A tyrosine on one helix of the target, a PadR family transcriptional regulator from Actinomycetota, lies cupped between the heavy and light chains of an antibody Fv. However plausible, all structures and binding effects here are computed, not measured.

Target sequence: MGDGQVWPVEWVRAVLPLAVLRAIETGATYGYAIAARLEQSGLGTVKGGTLYPLLGRLQDAELLEAEWRAGEGGPGRKHYELTAAGRRMLRDHSERWERFTSLMQSHLLNTTKERDD

Starting Fv: VH: EVQLQESGPSLVKPSQTLSLTCSVTGDSITSDFWSWIRKFPGNKLEYMGYIDAEEFTYYHPSLKSRISITRDTSKNQYYLQLNSVTTEDTATYYCASTFGDVWGAGTTVTVSS VL: DIVLTQSPATLSVTPGDSVSLSCRASQSVGSFLHWYQQKSHESPRLLIKYVSQSISGIPSRFSGSGSGTDFTLSINSVETEDFGMYFCQQLQQMPLTFGGGTKLEIK

Predicted structure:
Amino acid sequence: MGDGQVWPVEWVRAVLPLAVLRAIETGATYGYAIAARLEQSGLGTVKGGTLYPLLGRLQDAELLEAEWRAGEGGPGRKHYELTAAGRRMLRDHSERWERFTSLMQSHLLNTTKERDD
Amino acid sequence: EVQLQESGPSLVKPSQTLSLTCSVTGDSITSDFWSWIRKFPGNKLEYMGYIDAEEFTYYHPSLKSRISITRDTSKNQYYLQLNSVTTEDTATYYCASTFGDVWGAGTTVTVSS
Amino acid sequence: DIVLTQSPATLSVTPGDSVSLSCRASQSVGSFLHWYQQKSHESPRLLIKYVSQSISGIPSRFSGSGSGTDFTLSINSVETEDFGMYFCQQLQQMPLTFGGGTKLEIK
């Protein structure tokens, strides 16, 4: 990996809901853990001010469930899990993302097959 | 550019409360995870805890009975309070973004009679 | 707590040498491992995040590798400004923990 990657904000915004669902599916169940997983994956720093409203929207859309769990000696925190609908959306949209990006790569990079015509 | 600066006393007596302030410029304290870390004599670093955008805190289990991390959004500051200090709490205290990309300069606190 | 063991404790080298610093975790931390440099009277500076991801403004002579429990920070052709302490940090699970450090010093 070269210098730190800074992606266009529009690209990150478009993929972030799926990226959050995947992070939760793989065990990142609360705010810090989700943010760490997303940054590790190469999306750059995902601020809590972006992450928490998105988690709320995903929960409102019934793609996530939240449970308050007690913190040791302090207030609890929300832990998230995917609903059945969330797992279905993640699977379906990940497959569509693959097809979408393949089409756009071909369009944007002018593959040699298309140029032979 | 985000900058962090610690402030507070350099000398605290045993059994008293250590109180430190971290002033944040260049970003809102409500937009990130903010940590306190300390370095003991002998170069041992200890992660003490964080506060996040929803004011949830995490505290190191060994400190949980004595530590409090709070914030004041109108001043763009967050705070460390460590109760009942002993000489073992002598260290350089840093505020930092939780993922480590921004650190304050550090403030050395000695706990001594 | 996940214990990070750094070796060697001290590494004496001549400018121009290439070196490797080791960090070993007591249990898997996946790729949730950062490297920091700390010079005398300065705060830590993040050099490498998530094992091998570069940081803008950090010289390309710094690189990281490893996975799971065994990690390496490599410095290709050490410069005089590189002397100081190096720490690893795991971010896999709470409490977040640091290694004991490696001192890089002039021979």

H: and L: mark the antibody's heavy and light chains, each numbered sequentially. Target residues, such as that tyrosine, Y32, take no prefix. Each variant is built on the baseline, the best design so far.

In CDR-H2, H:E54 rests against Y52, and H:F56 against W68 and R77. Would H:E54I with H:F56Q be expected to raise or lower binding? Raise it, most likely, and this becomes the baseline. Both residues keep those contacts, while glutamine adds hydrogen bonds to Y52 and the K78 backbone. These bonds may explain the gain, though neither substitution is tested alone.

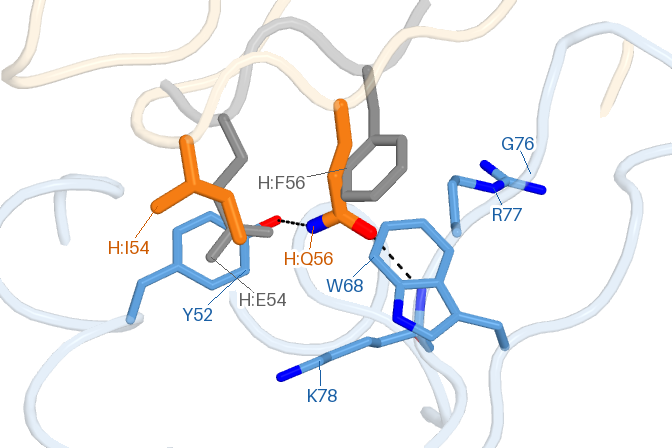
H:E54I and H:F56Q near Y52, W68, R77 and K78, with old side chains gray, new ones orange and target residues blue. Here and below, any dashes link polar atoms that lie close in one sampled model; only those that persist from model to model count as bonds in the text.

H:D32 in CDR-H1 contacts K47, while H:T57 grazes P75 through R77. Are H:D32E and H:T57V a predicted gain, loss or wash? A wash, so the baseline stays. Valine settles against P75 but glutamate only brushes T45 and K47, perhaps an even trade.

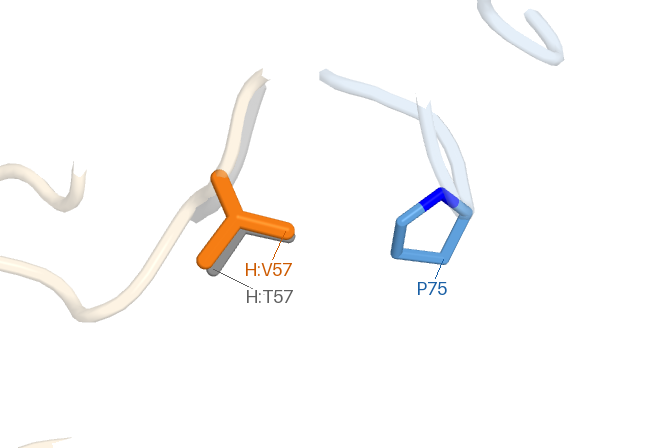
H:T57V beside P75.

H:F33 touches G31, Y32, A35 and Y52, and H:D52 hydrogen-bonds to Y52. Is the variant with H:F33W and H:D52F predicted to bind more strongly? No, equivalently, and it is set aside. Tryptophan also reaches K47, G48 and L51, but the aspartate's bond is gone and H:A53 and H:I54 leave Y52, possibly cancelling any benefit.

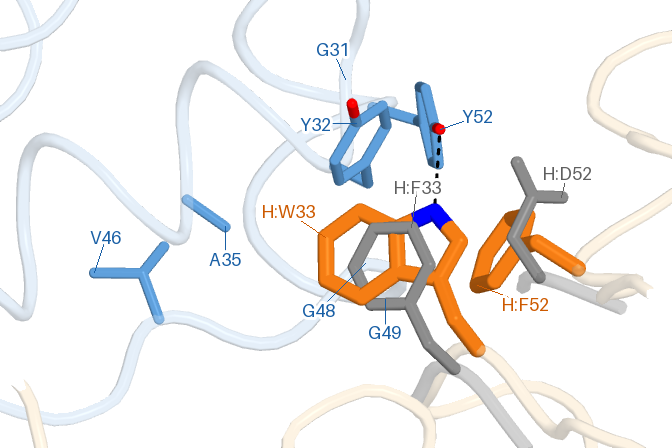
H:F33W and H:D52F among Y32, A35, G48 and Y52.

H:D32 lies against K47, and the framework residue L:K49 forms a salt bridge with E39. Would H:D32N with L:K49Y make binding weaker or stronger? Far weaker, by prediction. The variant cannot be placed reliably on the target, so no contacts explain this. Removing two charges that complement the target is a plausible cause.

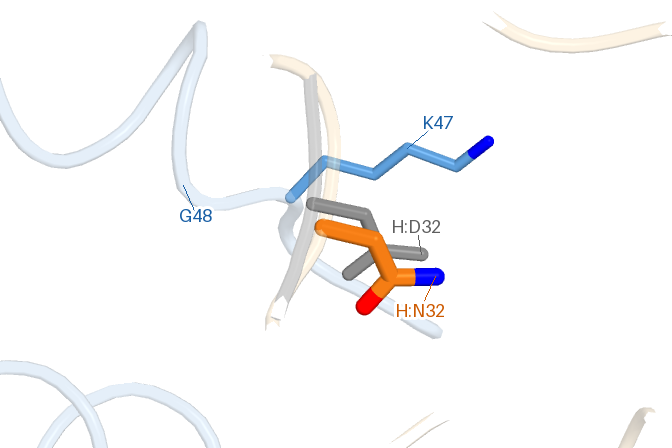
H:D32N near K47 and G48, with the variant laid onto the baseline's pose.

In CDR-L1, L:S31 meets Q40, and L:F32 covers A36, R37 and Q40. Would L:S31H and L:F32S, plus H:D32Y beside K47, be expected to raise or lower binding? Lower it sharply. Tyrosine contacts T45 and K47, histidine skims Q40, and serine hydrogen-bonds to Q40. That bond probably cannot replace a ring lying along the helix, though the other substitutions may contribute.

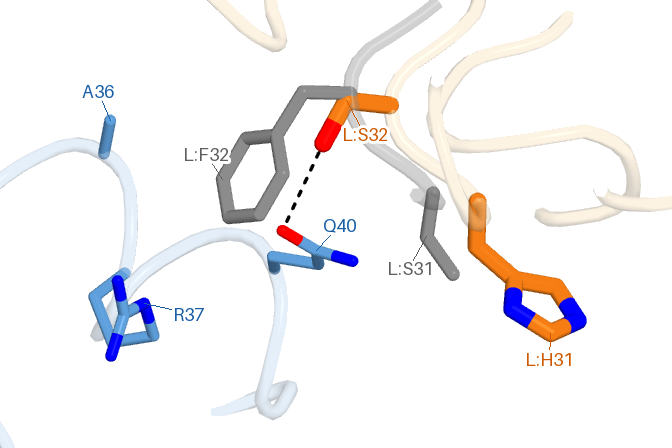
L:F32S and L:S31H facing A36, R37 and Q40.

L:M94 and L:L96 in CDR-L3 both touch Y32, while L:S56 has no stable partner. Are L:S56G, L:M94L and L:L96I a predicted gain, loss or wash? A wash, and none is kept. Isoleucine stays on Y32, leucine shifts to Y30 and glycine grazes G2. This edge of the interface seems to accept similar hydrophobic side chains.

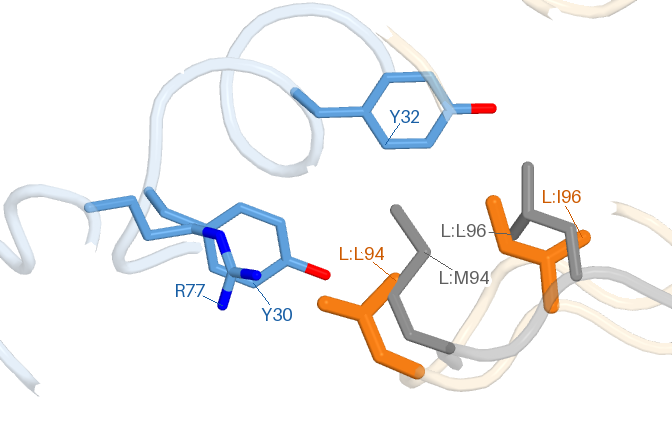
L:M94L and L:L96I near Y30, Y32 and R77.

H:S31 makes backbone-to-backbone hydrogen bonds with G48 and G49, and L:S31 adjoins Q40. Do H:S31G and L:S31R give a stronger predicted binder? No, a weaker one. Glycine keeps those bonds and arginine hardly meets Q40, while the hydrogen bonds from H:Q56 to Y52 and L:Y50 to A36 disappear. Glycine's flexibility or arginine's bulk may unsettle the fit.

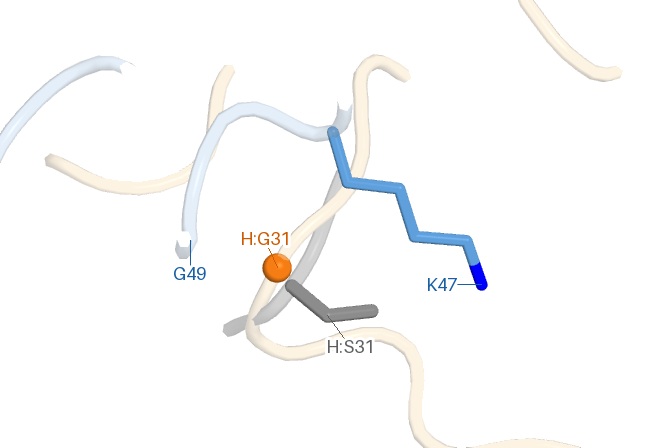
H:S31G beside K47 and G49.

H:D32 leans on K47, and H:F33 spans Y32 and Y52. Would H:D32F with H:F33L make modelled binding weaker or stronger? Weaker, most likely. The new phenylalanine meets T45 instead of K47, and leucine retains only Y32, suggesting that it is too small to bridge the tyrosines.

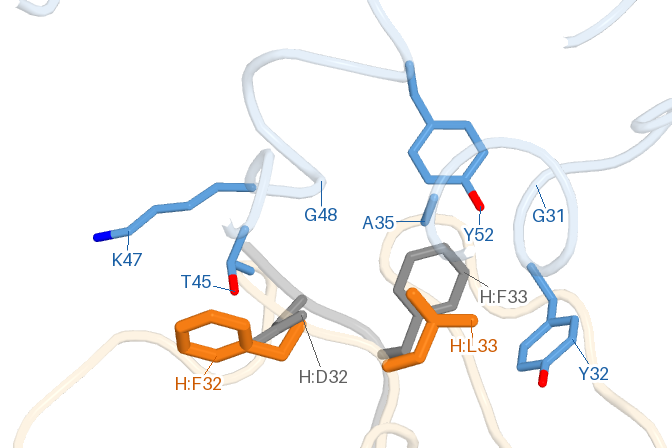
H:D32F and H:F33L among Y32, T45, K47 and Y52.

L:S54 in CDR-L2 just brushes D3. Would L:S54T, paired with H:F33L between the tyrosines, be expected to raise or lower binding? Lower it, most likely. Threonine only skims D3 and G4, while leucine again loses G31, A35 and Y52. The same setback with a different companion points toward the missing ring.

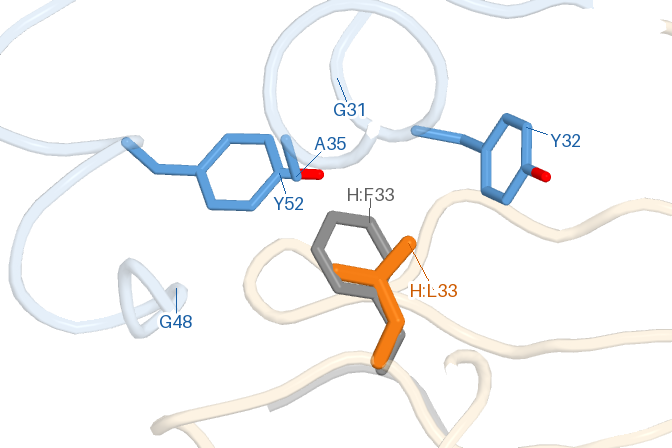
H:F33L with G31, Y32, A35 and Y52.

H:Y50 touches Y32 and hydrogen-bonds to R77, while H:F99 in CDR-H3 covers Y32, A35 and A36. Are H:Y50E and H:F99L a predicted gain, loss or wash? A loss. Glutamate scarcely reaches Y32 or the oppositely charged R77, and leucine keeps only the alanines. Stripping aromatic neighbors from Y32 is the likely cost.

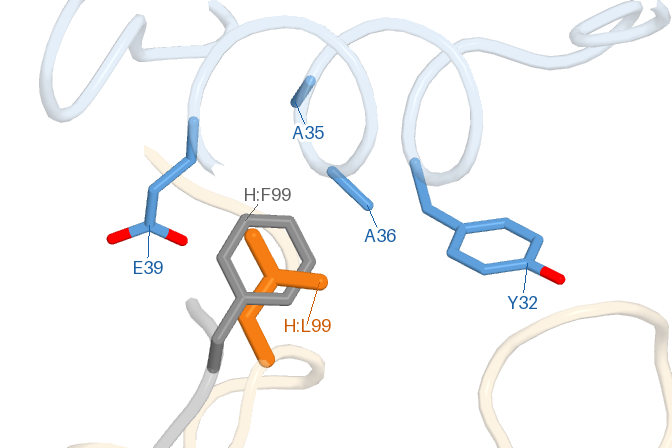
H:F99L near Y32, A35, A36 and E39.

H:Y50 and H:D52 hydrogen-bond to R77 and Y52, respectively. Is the variant with H:Y50I and H:D52G a stronger predicted binder? No, far weaker. No dependable model of the complex emerges, so its contacts are unknown. Neither replacement can make side-chain hydrogen bonds, which may be the trouble.

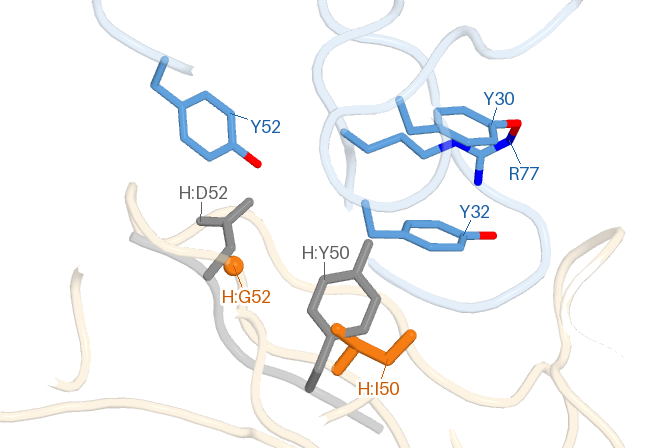
H:Y50I and H:D52G with Y32, Y52 and R77.

H:F33 contacts G31, Y32, A35 and Y52, while L:L91 in CDR-L3 only grazes Y32. Would H:F33W with L:L91P make predicted binding weaker or stronger? Stronger, and both join the baseline. Tryptophan adds G48 and L51, and the proline's backbone hydrogen-bonds to Y32. The larger ring probably fills the space better, but it brings no net gain alongside H:D52F, so it cannot take sole credit.

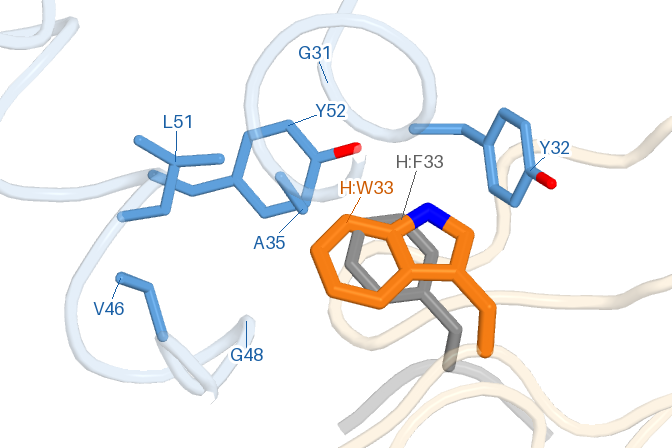
H:F33W among Y32, G48, L51 and Y52.

H:T57 skims G73 through P75, L:G30 has no lasting contact, and L:Q53 hydrogen-bonds to the Q40 backbone. Would H:T57K, L:G30E and L:Q53M be expected to raise or lower binding? Raise it, and all three enter the baseline. Lysine lies against P75, glutamate forms a salt bridge with R37, and methionine meets D3 and G4. H:D32 also gains a salt bridge with K47. The charge pairs plausibly help, though no substitution is isolated.

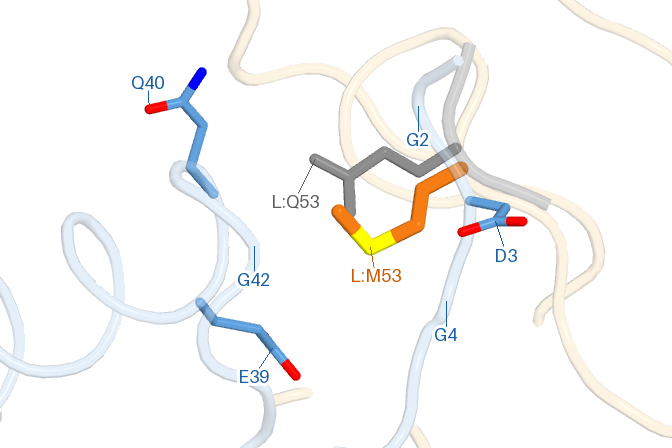
L:Q53M near D3, G4 and Q40.

H:W33 stretches from Y32 to Y52, H:Y58 brushes R77, and L:S54 grazes G2 through G4. Are H:W33S, H:Y58N and L:S54N a predicted gain, loss or wash? A large loss. L:N54 bonds to the G2 backbone, but H:S33 holds no stable contact, and H:Y50 and H:Q56 lose their bonds to R77 and Y52. As with leucine, the vacated ring space is the likeliest cause.

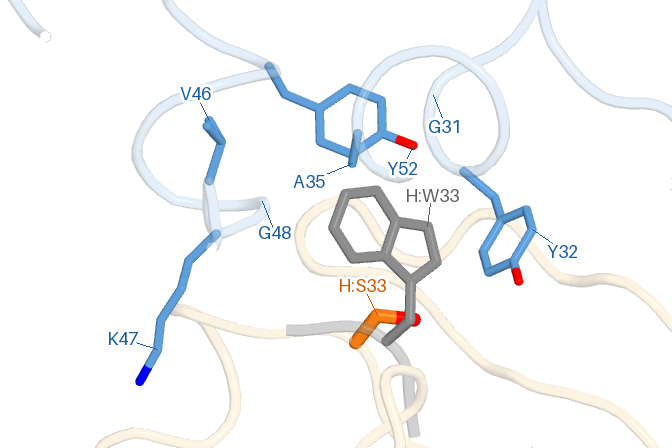
H:W33S among Y32, A35, K47 and Y52.

H:S31 bonds to the backbone of G48 and G49, and H:I54 rests on Y52. Do H:S31E and H:I54V give a stronger predicted binder? No, an equivalent one, so the baseline stands. Valine keeps Y52, and glutamate contacts K47 as H:D32 loses its salt bridge there, apparently exchanging one partner for another.

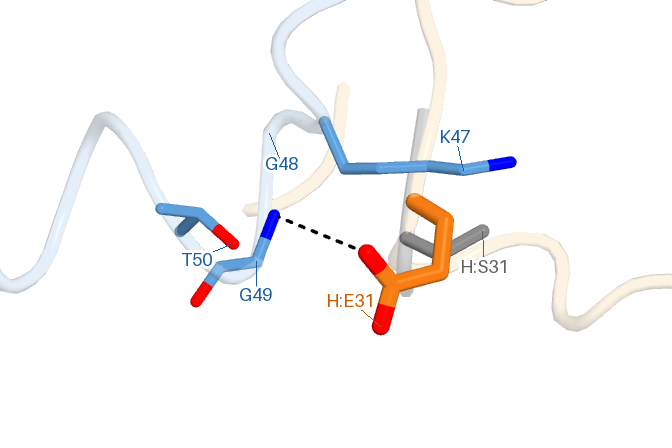
H:S31E beside K47, G48, G49 and T50.

H:I54 touches Y52, and L:S54 skims the target's N-terminal loop. Would H:I54E with L:S54T make modelled binding weaker or stronger? Probably neither, and the pair is not kept. Contacts are unchanged. Since restoring glutamate seems to cost little, H:F56Q may account for the gain it shares with H:E54I.

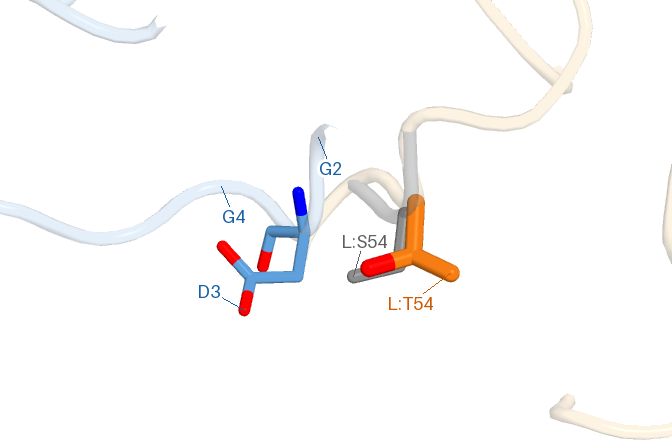
L:S54T near G2, D3 and G4.

H:S31 pairs with G48 and G49, while H:Y58 scarcely meets R77. Would H:S31E with H:Y58F be expected to raise or lower binding? Neither, most likely, and the baseline holds. Glutamate again reaches K47, phenylalanine still only brushes R77, and H:Q56 loses its bond to Y52. The hydroxyl of H:Y58 appears dispensable.

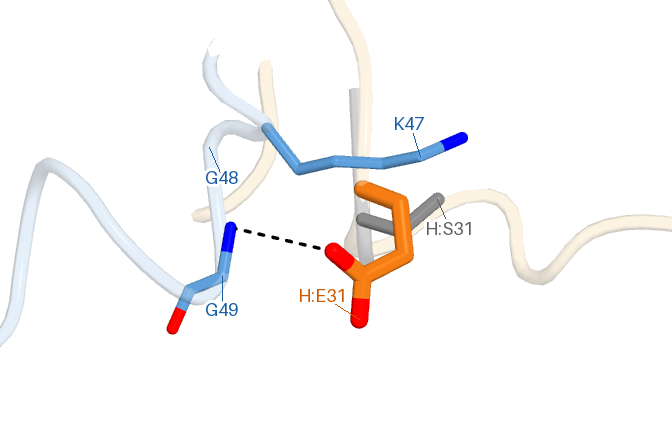
H:S31E with K47, G48 and G49.

L:S31 now only grazes Q40, while L:F32 covers A36, R37 and Q40. Are L:S31N and L:F32T a predicted gain, loss or wash? A loss. Asparagine's backbone bonds to Q40, but threonine gives up A36 and R37, and the L:E30 salt bridge vanishes. As with serine, a small polar residue seems a poor replacement for the ring.

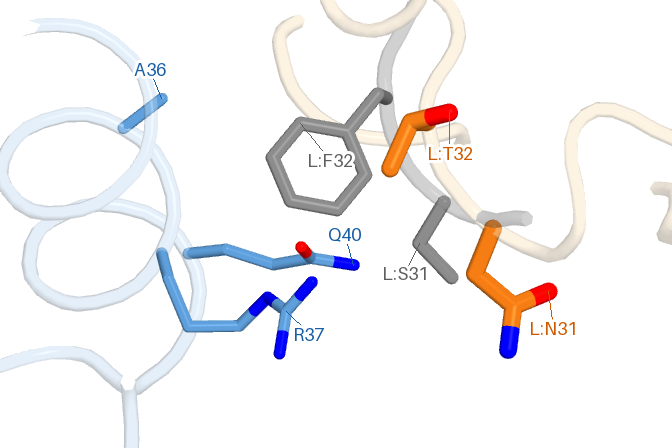
L:S31N and L:F32T facing A36, R37 and Q40.

The best design overall carries H:F33W, H:E54I, H:F56Q, H:T57K, L:G30E, L:Q53M and L:L91P. It is predicted to bind far better than the starting Fv, with a confidently modelled interface.

Final Fv: VH: EVQLQESGPSLVKPSQTLSLTCSVTGDSITSDWWSWIRKFPGNKLEYMGYIDAIEQKYYHPSLKSRISITRDTSKNQYYLQLNSVTTEDTATYYCASTFGDVWGAGTTVTVSS VL: DIVLTQSPATLSVTPGDSVSLSCRASQSVESFLHWYQQKSHESPRLLIKYVSMSISGIPSRFSGSGSGTDFTLSINSVETEDFGMYFCQQPQQMPLTFGGGTKLEIK

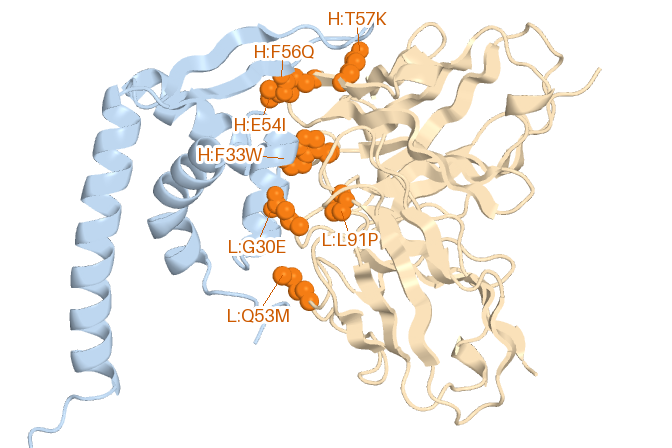
The final complex, with the target pale blue, the binder pale orange and side chains that differ from the start as orange spheres.

The predictions favor an aromatic core: tryptophan at H:33 spanning Y32 and Y52, H:Y50 and H:F99 around Y32, and L:F32 along A36, R37 and Q40. Around it, they favor hydrogen-bonding side chains, with H:D52 and H:Q56 engaging Y52, and complementary charges, with H:D27 and H:D32 facing K47, L:E30 facing R37 and L:K49 facing E39. H:54 appears tolerant, as do H:58, L:94 and L:96 for conservative changes.

Because the substitutions come in groups, these preferences are inferences. Taken together, the predictions argue against replacing core rings with smaller aliphatic or polar side chains, removing the paired charges, or giving up broad contact for a lone hydrogen bond.